User: What is the target, and where does the binder sit?

Reply: It is a molybdopterin-binding oxidoreductase from Halobellus, possibly just one domain. The site spans short helices and neighbouring loops, mixing hydrophobic patches with acidic side chains.

User: Here are the sequences.

Target: MTATPDAHVTVDGESSVRIPVPLPADHGHETATVEGAFRCSTGDLIAEEWTGLAVDALLLDADAPDETTHVQVAGEDGFTVCVPVGAALDGVLSFAESGESVESDPRFAAPGVSGTRTVKGVRRVRPITLDPSEHPEEREELNPAESDDE

Starting 94-residue minibinder: NTKEEAFDELFNHMTRQKGLTEKDKKILKKFFKKNFDEYNKVRIALKEVLAKPPSEEVKRKRRETSLEYQQELWKLIKKLLKKIREVKAARAAQ

Predicted structure:
């Protein structure tokens, strides 16, 4: 018996796309596989392959505005990153661990985005537009709590 | 540098190895002294300008260029995705 189906990932462009957590087998979303260069907490570079929902397709499905410059990705625990849209376009929402059992909580991963900035338990993906006076760090929360290291 | 040191630096630099006689140098020194106060004022002003870090406006323009590149990349990827979907949809309609 799976958990109750009230958990979702919301992709909030000009339209909203809601993705159930855990991901249904017949979800209908486009998928992709990406290789990422990740660093563990010791700083060692690892390379992993991630399969999941293609972020570029999700942004299109959500009618992300032409003016989008960044994508804000927020997890259930409040961990929030803000990455350039160009970096996010190569990314996935992965519902499976690398080579292991299916994981019910999605992770955001992208090539060129540090593994320490991989968002676990993703609940929101939001295309945003920054102007030159704004800094992406103002849209992040990197220290909400460190309770999910596993 | 003192004013005198700055004058000597300028004069010696400009007159070194020019084949100038001591008479020539006396004439030139009078001319240099007439103009040195203006030269020194500009020299000091340039030192102050060159010591300043890049302004926030320069940093802001660099960010502006990056933002425009991000928007262009997204628009291009969106166009390509739409075309892929159009081709797929046309096949499904047959």
């Amino acid at each position: 018996m799976t958990a109750t189906p009230d958990a979702h990932v919301t992709v909030d462009g000009e339209s909203s796309v809601r993705i159930p957590v855990p991901l249904p087998a017949d979800h209908g979303h486009e998928t992709a596989t990406v290789e990422g260069a990740f660093r563990c907490s010791t700083g060692d570079l690892i390379a992993e392959e991630w399969t999941g929902l293609a972020v570029d397709a999700l942004l299109l499905d959500a009618d992300a505005p032409d003016e989008t410059t960044h994508v804000q990705v927020a997890g259930e625990d409040g961990f929030t990153v803000c990455v350039p849209v160009g970096a996010a376009l190569d990314g996935v929402l992965s519902f499976a661990e690398s080579g292991e059992s299916v994981e019910s909580d999605p992770r955001f991963a992208a090539p060129g985005v540090s593994g320490t900035r991989t968002v676990k338990g993703v609940r929101r993906v939001r295309p945003i537009t920054l102007d030159p006076s704004e800094h992406p760090e103002e849209r992040e929360e990197l220290n909400p709590a460190e309770s999910d290291d596993e | 540098n003192t004013k005198e040191e700055a004058f000597d630096e300028l004069f010696n630099h400009m007159t070194r190895q020019k084949g100038l006689t001591e008479k020539d140098k006396k004439i030139l020194k009078k001319f240099f002294k007439k103009n040195f106060d203006e030269y020194n004022k500009v020299r000091i002003a340039l030192k102050e300008v060159l010591a300043k870090p890049p302004s926030e406006e320069v940093k802001r323009k660099r960010r502006e260029t990056s933002l425009e590149y991000q928007q262009e990349l997204w628009k291009l990827i969106k166009k390509l995705l739409k075309k892929i979907r159009e081709v797929k949809a046309a096949r499904a309609a047959q």

How do they meet?

Reply: The binder's third helix runs from target Pro132, past Thr69, to Leu60, with binder Trp74 nestled among hydrophobic residues. All structures and binding outcomes here are computed, not measured. Each trial is compared with the parent sequence, the best design so far.

User: Which direction does binding move with Thr15Ile and Arg63His together?

Reply: Sharply upward, in the prediction, and this becomes the parent sequence. In the third helix, His63 still rests against target His135, but hydrogen-bonds to the Glu134 backbone, whereas arginine bonded to His135 and the Pro132 backbone. Position 15, in the first helix, has no lasting target contact either way, though nearby binder His13 gains a hydrogen bond to target Asp90. Neither substitution can be credited alone.

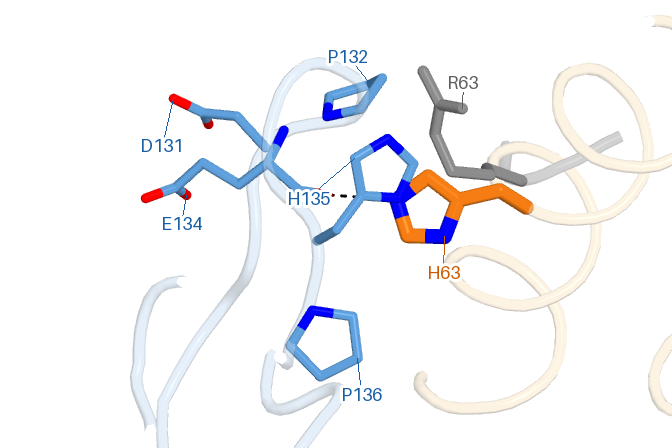
Arg63His near target Pro132, Glu134 and His135, with the old side chain gray, the new one orange and target residues blue. Dashes in these pictures mark polar contacts in a single prediction; some don't hold up in repeat predictions, and the text doesn't count them.

User: Is the binder improved by Met14Gln?

Reply: It appears not; predicted binding is unchanged. Neither side chain at this first-helix position reliably reaches the target. Binder Lys18 gains a salt bridge to target Asp56, without evident benefit.

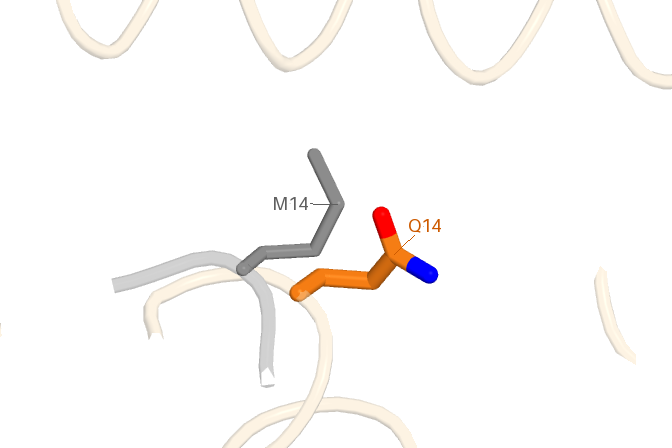
Met14Gln, with no target residue close enough to draw.

User: Does Lys75Arg weaken or strengthen binding?

Reply: Neither; it is predicted to hold steady. Both long, positive side chains lie against target Asp66, so they seem interchangeable.

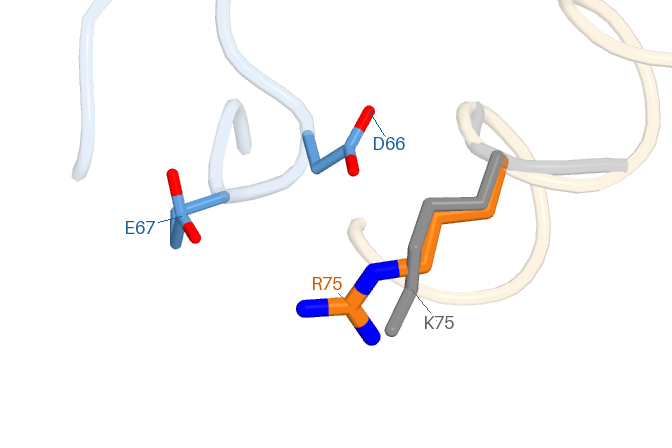
Lys75Arg beside target Asp66 and Glu67.

User: True or false: Leu67Ile would boost affinity.

Reply: False; computed affinity stays level. Isoleucine keeps leucine's contacts with target Thr69 and Leu130 and adds Asp131 and Pro132, while binder Gln71 slips off target Thr69. These shifts may cancel.

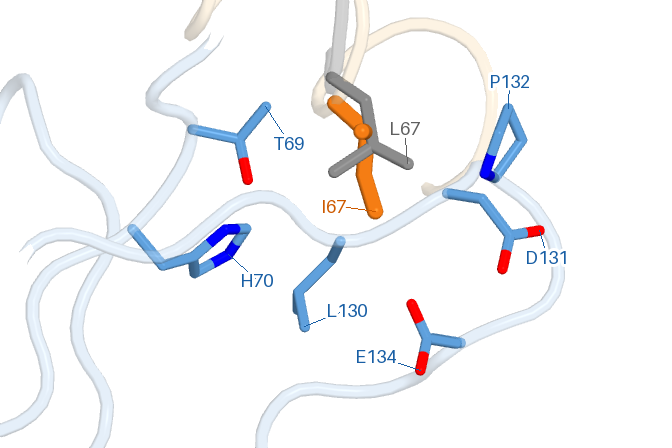
Leu67Ile among target Thr69, Leu130, Asp131 and Pro132.

User: I'm deciding whether to order Arg85Lys. Does it bind better or worse than the parent sequence?

Reply: About the same, by prediction. Near the third helix's far end, lysine retains the contact with target Leu60 and the salt bridge to Asp61. It gives up the bridge to Glu30, which therefore looks dispensable.

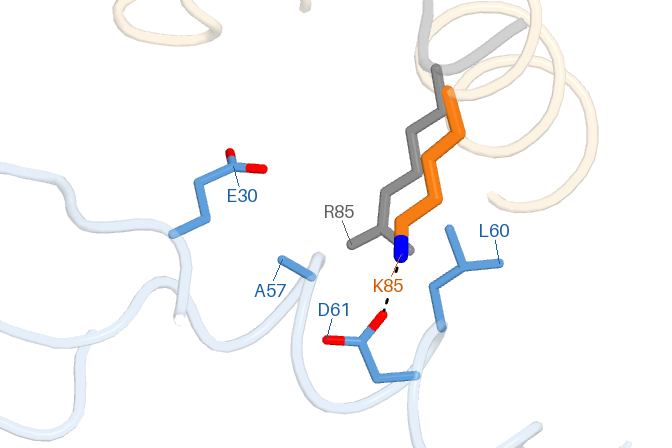
Arg85Lys near target Glu30, Leu60 and Asp61.

User: Which way does binding move with Lys78Arg?

Reply: Upward in the model, so Arg78 joins the parent sequence. Like lysine, it hydrogen-bonds to the target's Ala64 backbone and pairs with Asp66, though it leaves Leu60. Elsewhere, binder His13 settles against target Asp90, binder Lys18 pairs with target Asp56, and binder His63 meets target Pro132. Arginine's broad, charged tip may suit this acidic loop and seat the whole binder better, but its own contacts don't explain the gain.

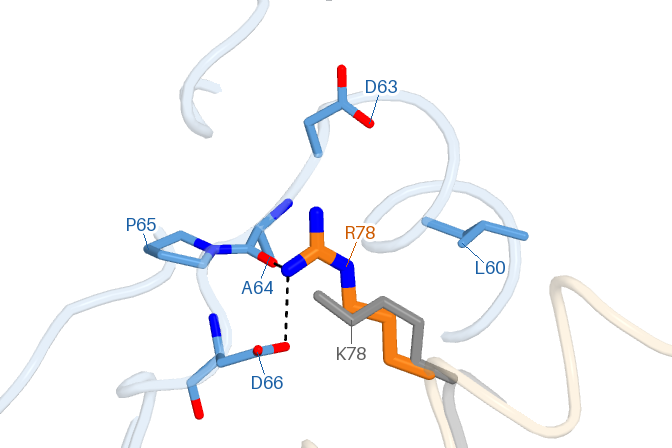
Lys78Arg beside target Leu60, Ala64 and Asp66.

User: With Arg78 in place, is the binder improved by Leu67Ile?

Reply: It appears not; predicted binding worsens, so leucine stays. In this parent sequence, leucine already reaches target Thr69, Leu130, Asp131 and Pro132, and isoleucine loses Asp131. Binder Lys18, His63 and Gln70 also lose links to target Asp56, Pro132 and the Val85 backbone, respectively. Branching nearer the backbone may fit this arrangement less well, although the earlier one tolerates it.

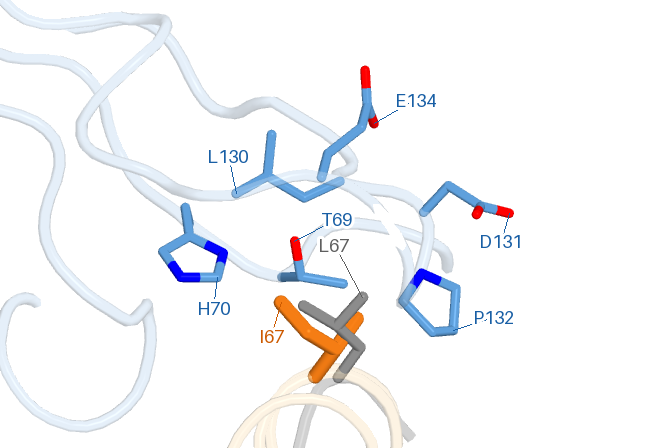
Leu67Ile beside target Thr69, Leu130, Asp131 and Pro132.

User: Does Glu64Asp weaken or strengthen binding?

Reply: Neither, according to the prediction. Glutamate leans on target Pro132, while the shorter aspartate only grazes it, and binder Leu67 loses target Asp131. These contacts seem to contribute little.

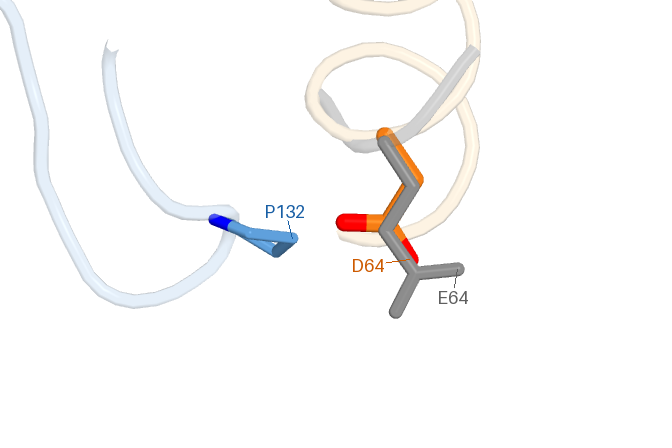
Glu64Asp next to target Pro132.

User: True or false: His63Lys with Gln70His would raise affinity.

Reply: False; modelled affinity stays level. Lys63 moves its hydrogen bond from the target's Glu134 backbone to that of Pro132 and leaves His135. Binder His70 still touches target Thr69 and Pro84, but lacks glutamine's bonds to the Val85 and Gly86 backbone. Either the losses are minor or one substitution offsets the other.

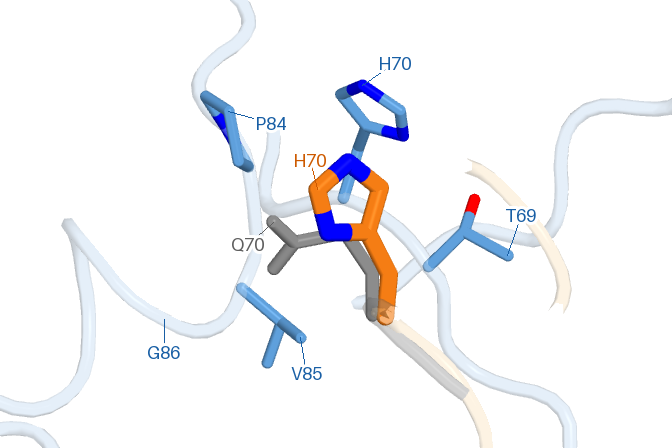
Gln70His near target Thr69, Pro84, Val85 and Gly86.

User: Would Gln71Ser with Arg78Ile bind better or worse?

Reply: Neither; the prediction is about the same. The small Ser71 still touches target Glu67, but loses the bond to its backbone and the contact with Thr69. Ile78 trades arginine's polar links to target Ala64 and Asp66 for packing against Leu60. Hydrophobic contact may compensate, though the pairing obscures each substitution's effect.

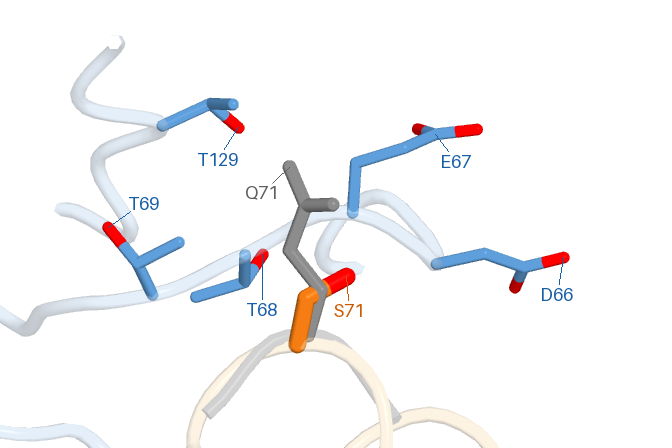
Gln71Ser near target Glu67 and Thr69.

User: Where does Glu64Leu take binding?

Reply: Nowhere; it is predicted to stay flat. Leucine rests on target Pro132 as glutamate does, while binder His63 and Leu67 lose touch with that proline. A greasier side chain brings no apparent advantage.

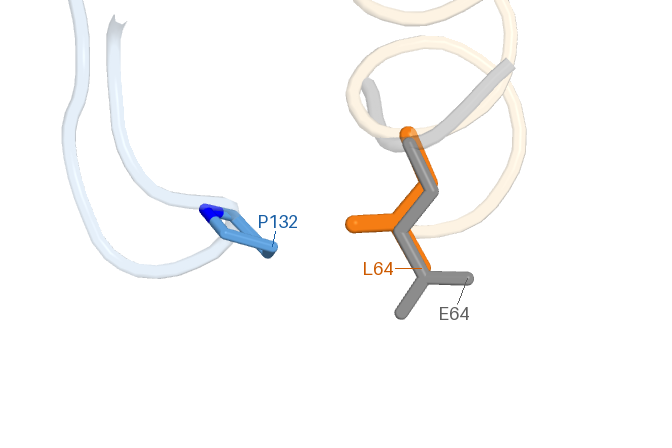
Glu64Leu beside target Pro132.

User: Does Lys82Ser improve the binder?

Reply: Apparently not; computed binding holds level. Lysine's long chain lies against target Leu60, which serine hardly reaches, suggesting that this contact is peripheral.

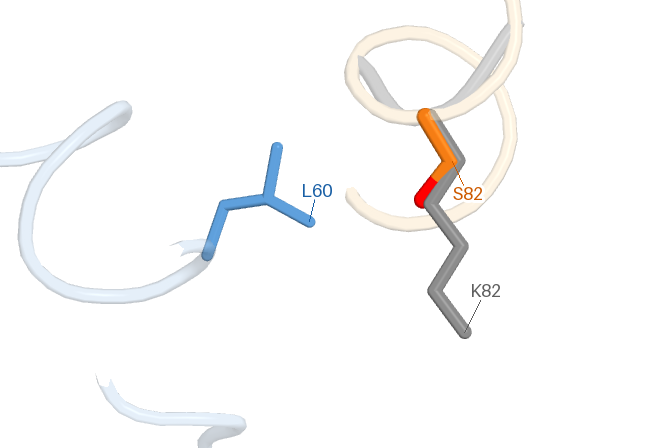
Lys82Ser near target Leu60.

User: Does Glu64Thr strengthen or weaken binding?

Reply: Neither; it's steady in the model. Threonine keeps the contact with target Pro132, though binder Leu67 loses target Asp131 and Pro132. Position 64 seems indifferent to charge and modest size changes.

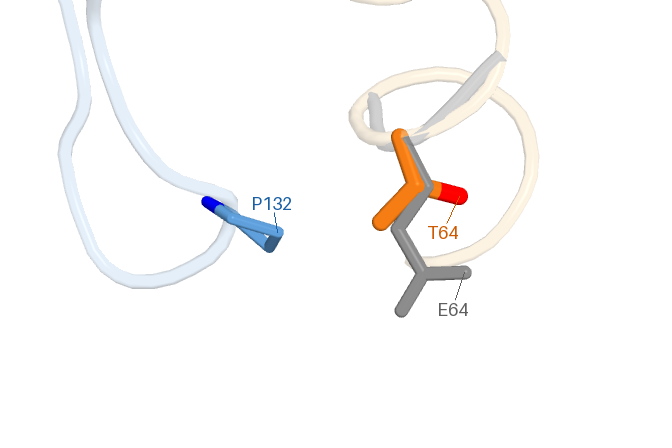
Glu64Thr against target Pro132.

User: True or false: Leu73Tyr with Lys82Arg would boost affinity.

Reply: False; expected affinity is unchanged. Leucine only brushes target Gly86, whereas the larger tyrosine covers Gly86 and Leu89. Arg82 meets target Leu60 as lysine does, but binder Leu81 loses that contact. The added aromatic surface yields no net gain in this pair.

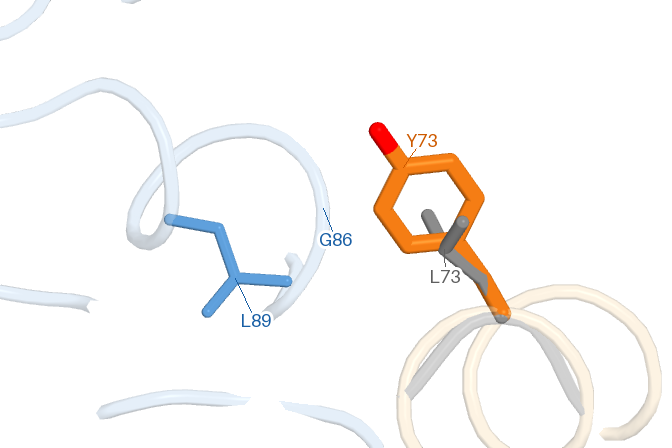
Leu73Tyr near target Gly86 and Leu89.

User: If I order Leu67Arg, should I expect better or worse binding?

Reply: About the same, by prediction. Arginine preserves leucine's contacts, probably through its long hydrocarbon stem, and adds a hydrogen bond to the target's Leu130 backbone. Binder His63 and Gln70 lose packing against target Pro132 and Val85, respectively, perhaps offsetting that bond.

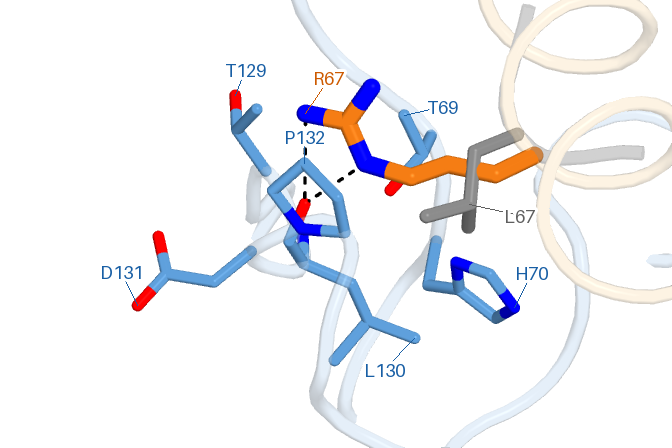
Leu67Arg among target Thr69, Leu130, Asp131 and Pro132.

User: Which direction does binding move with Ile77Leu?

Reply: It stays flat in the model. Both hydrophobic isomers touch target Leu89. Binder Met14 gains contact with that leucine as binder Trp74 loses it, and binder Gln70 loosens from target Val85.

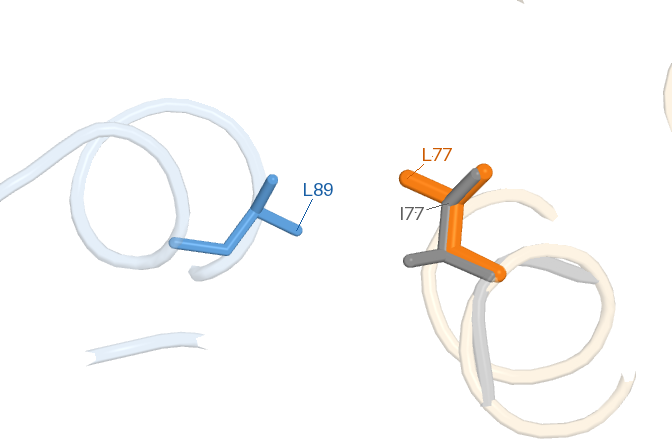
Ile77Leu beside target Leu89.

User: Which design is best overall?

Reply: The one carrying Thr15Ile, Arg63His and Lys78Arg. It has a confidently modelled interface and is predicted to bind far better than the start.

Final sequence: NTKEEAFDELFNHMIRQKGLTEKDKKILKKFFKKNFDEYNKVRIALKEVLAKPPSEEVKRKRHETSLEYQQELWKLIRKLLKKIREVKAARAAQ

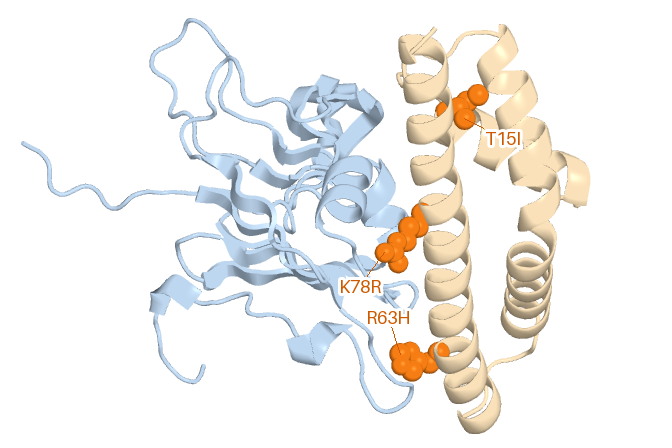
The final complex, with the target pale blue, the binder pale orange and side chains that differ from the start as orange spheres.

User: So what does this target want from a binder?

Reply: The predictions favor a helix with hydrophobic side chains along the site and positive ones beside the target's acids. Binder Trp74 sits centrally against target Leu59, Val85 and Leu89, with binder Ile77 and Leu81 extending the hydrophobic face, though Trp74 and Leu81 are never varied. Position 78 favors arginine over lysine beside target Asp66, and position 85 accepts either beside Asp61. Position 67 suits leucine or arginine, both able to span target Thr69 to Pro132. Histidine at 63 and isoleucine at 15 are favored as a pair.

Binder Gln70 and Gln71 bond to the target backbone, but appear replaceable in the combinations tried. First-helix His13 and Lys18 add polar links to target Asp90 and Asp56, while binder positions 64, 75 and 82 look permissive. Avoid isoleucine at 67 alongside Arg78, and don't assume that extra bulk or another hydrogen bond will raise predicted affinity.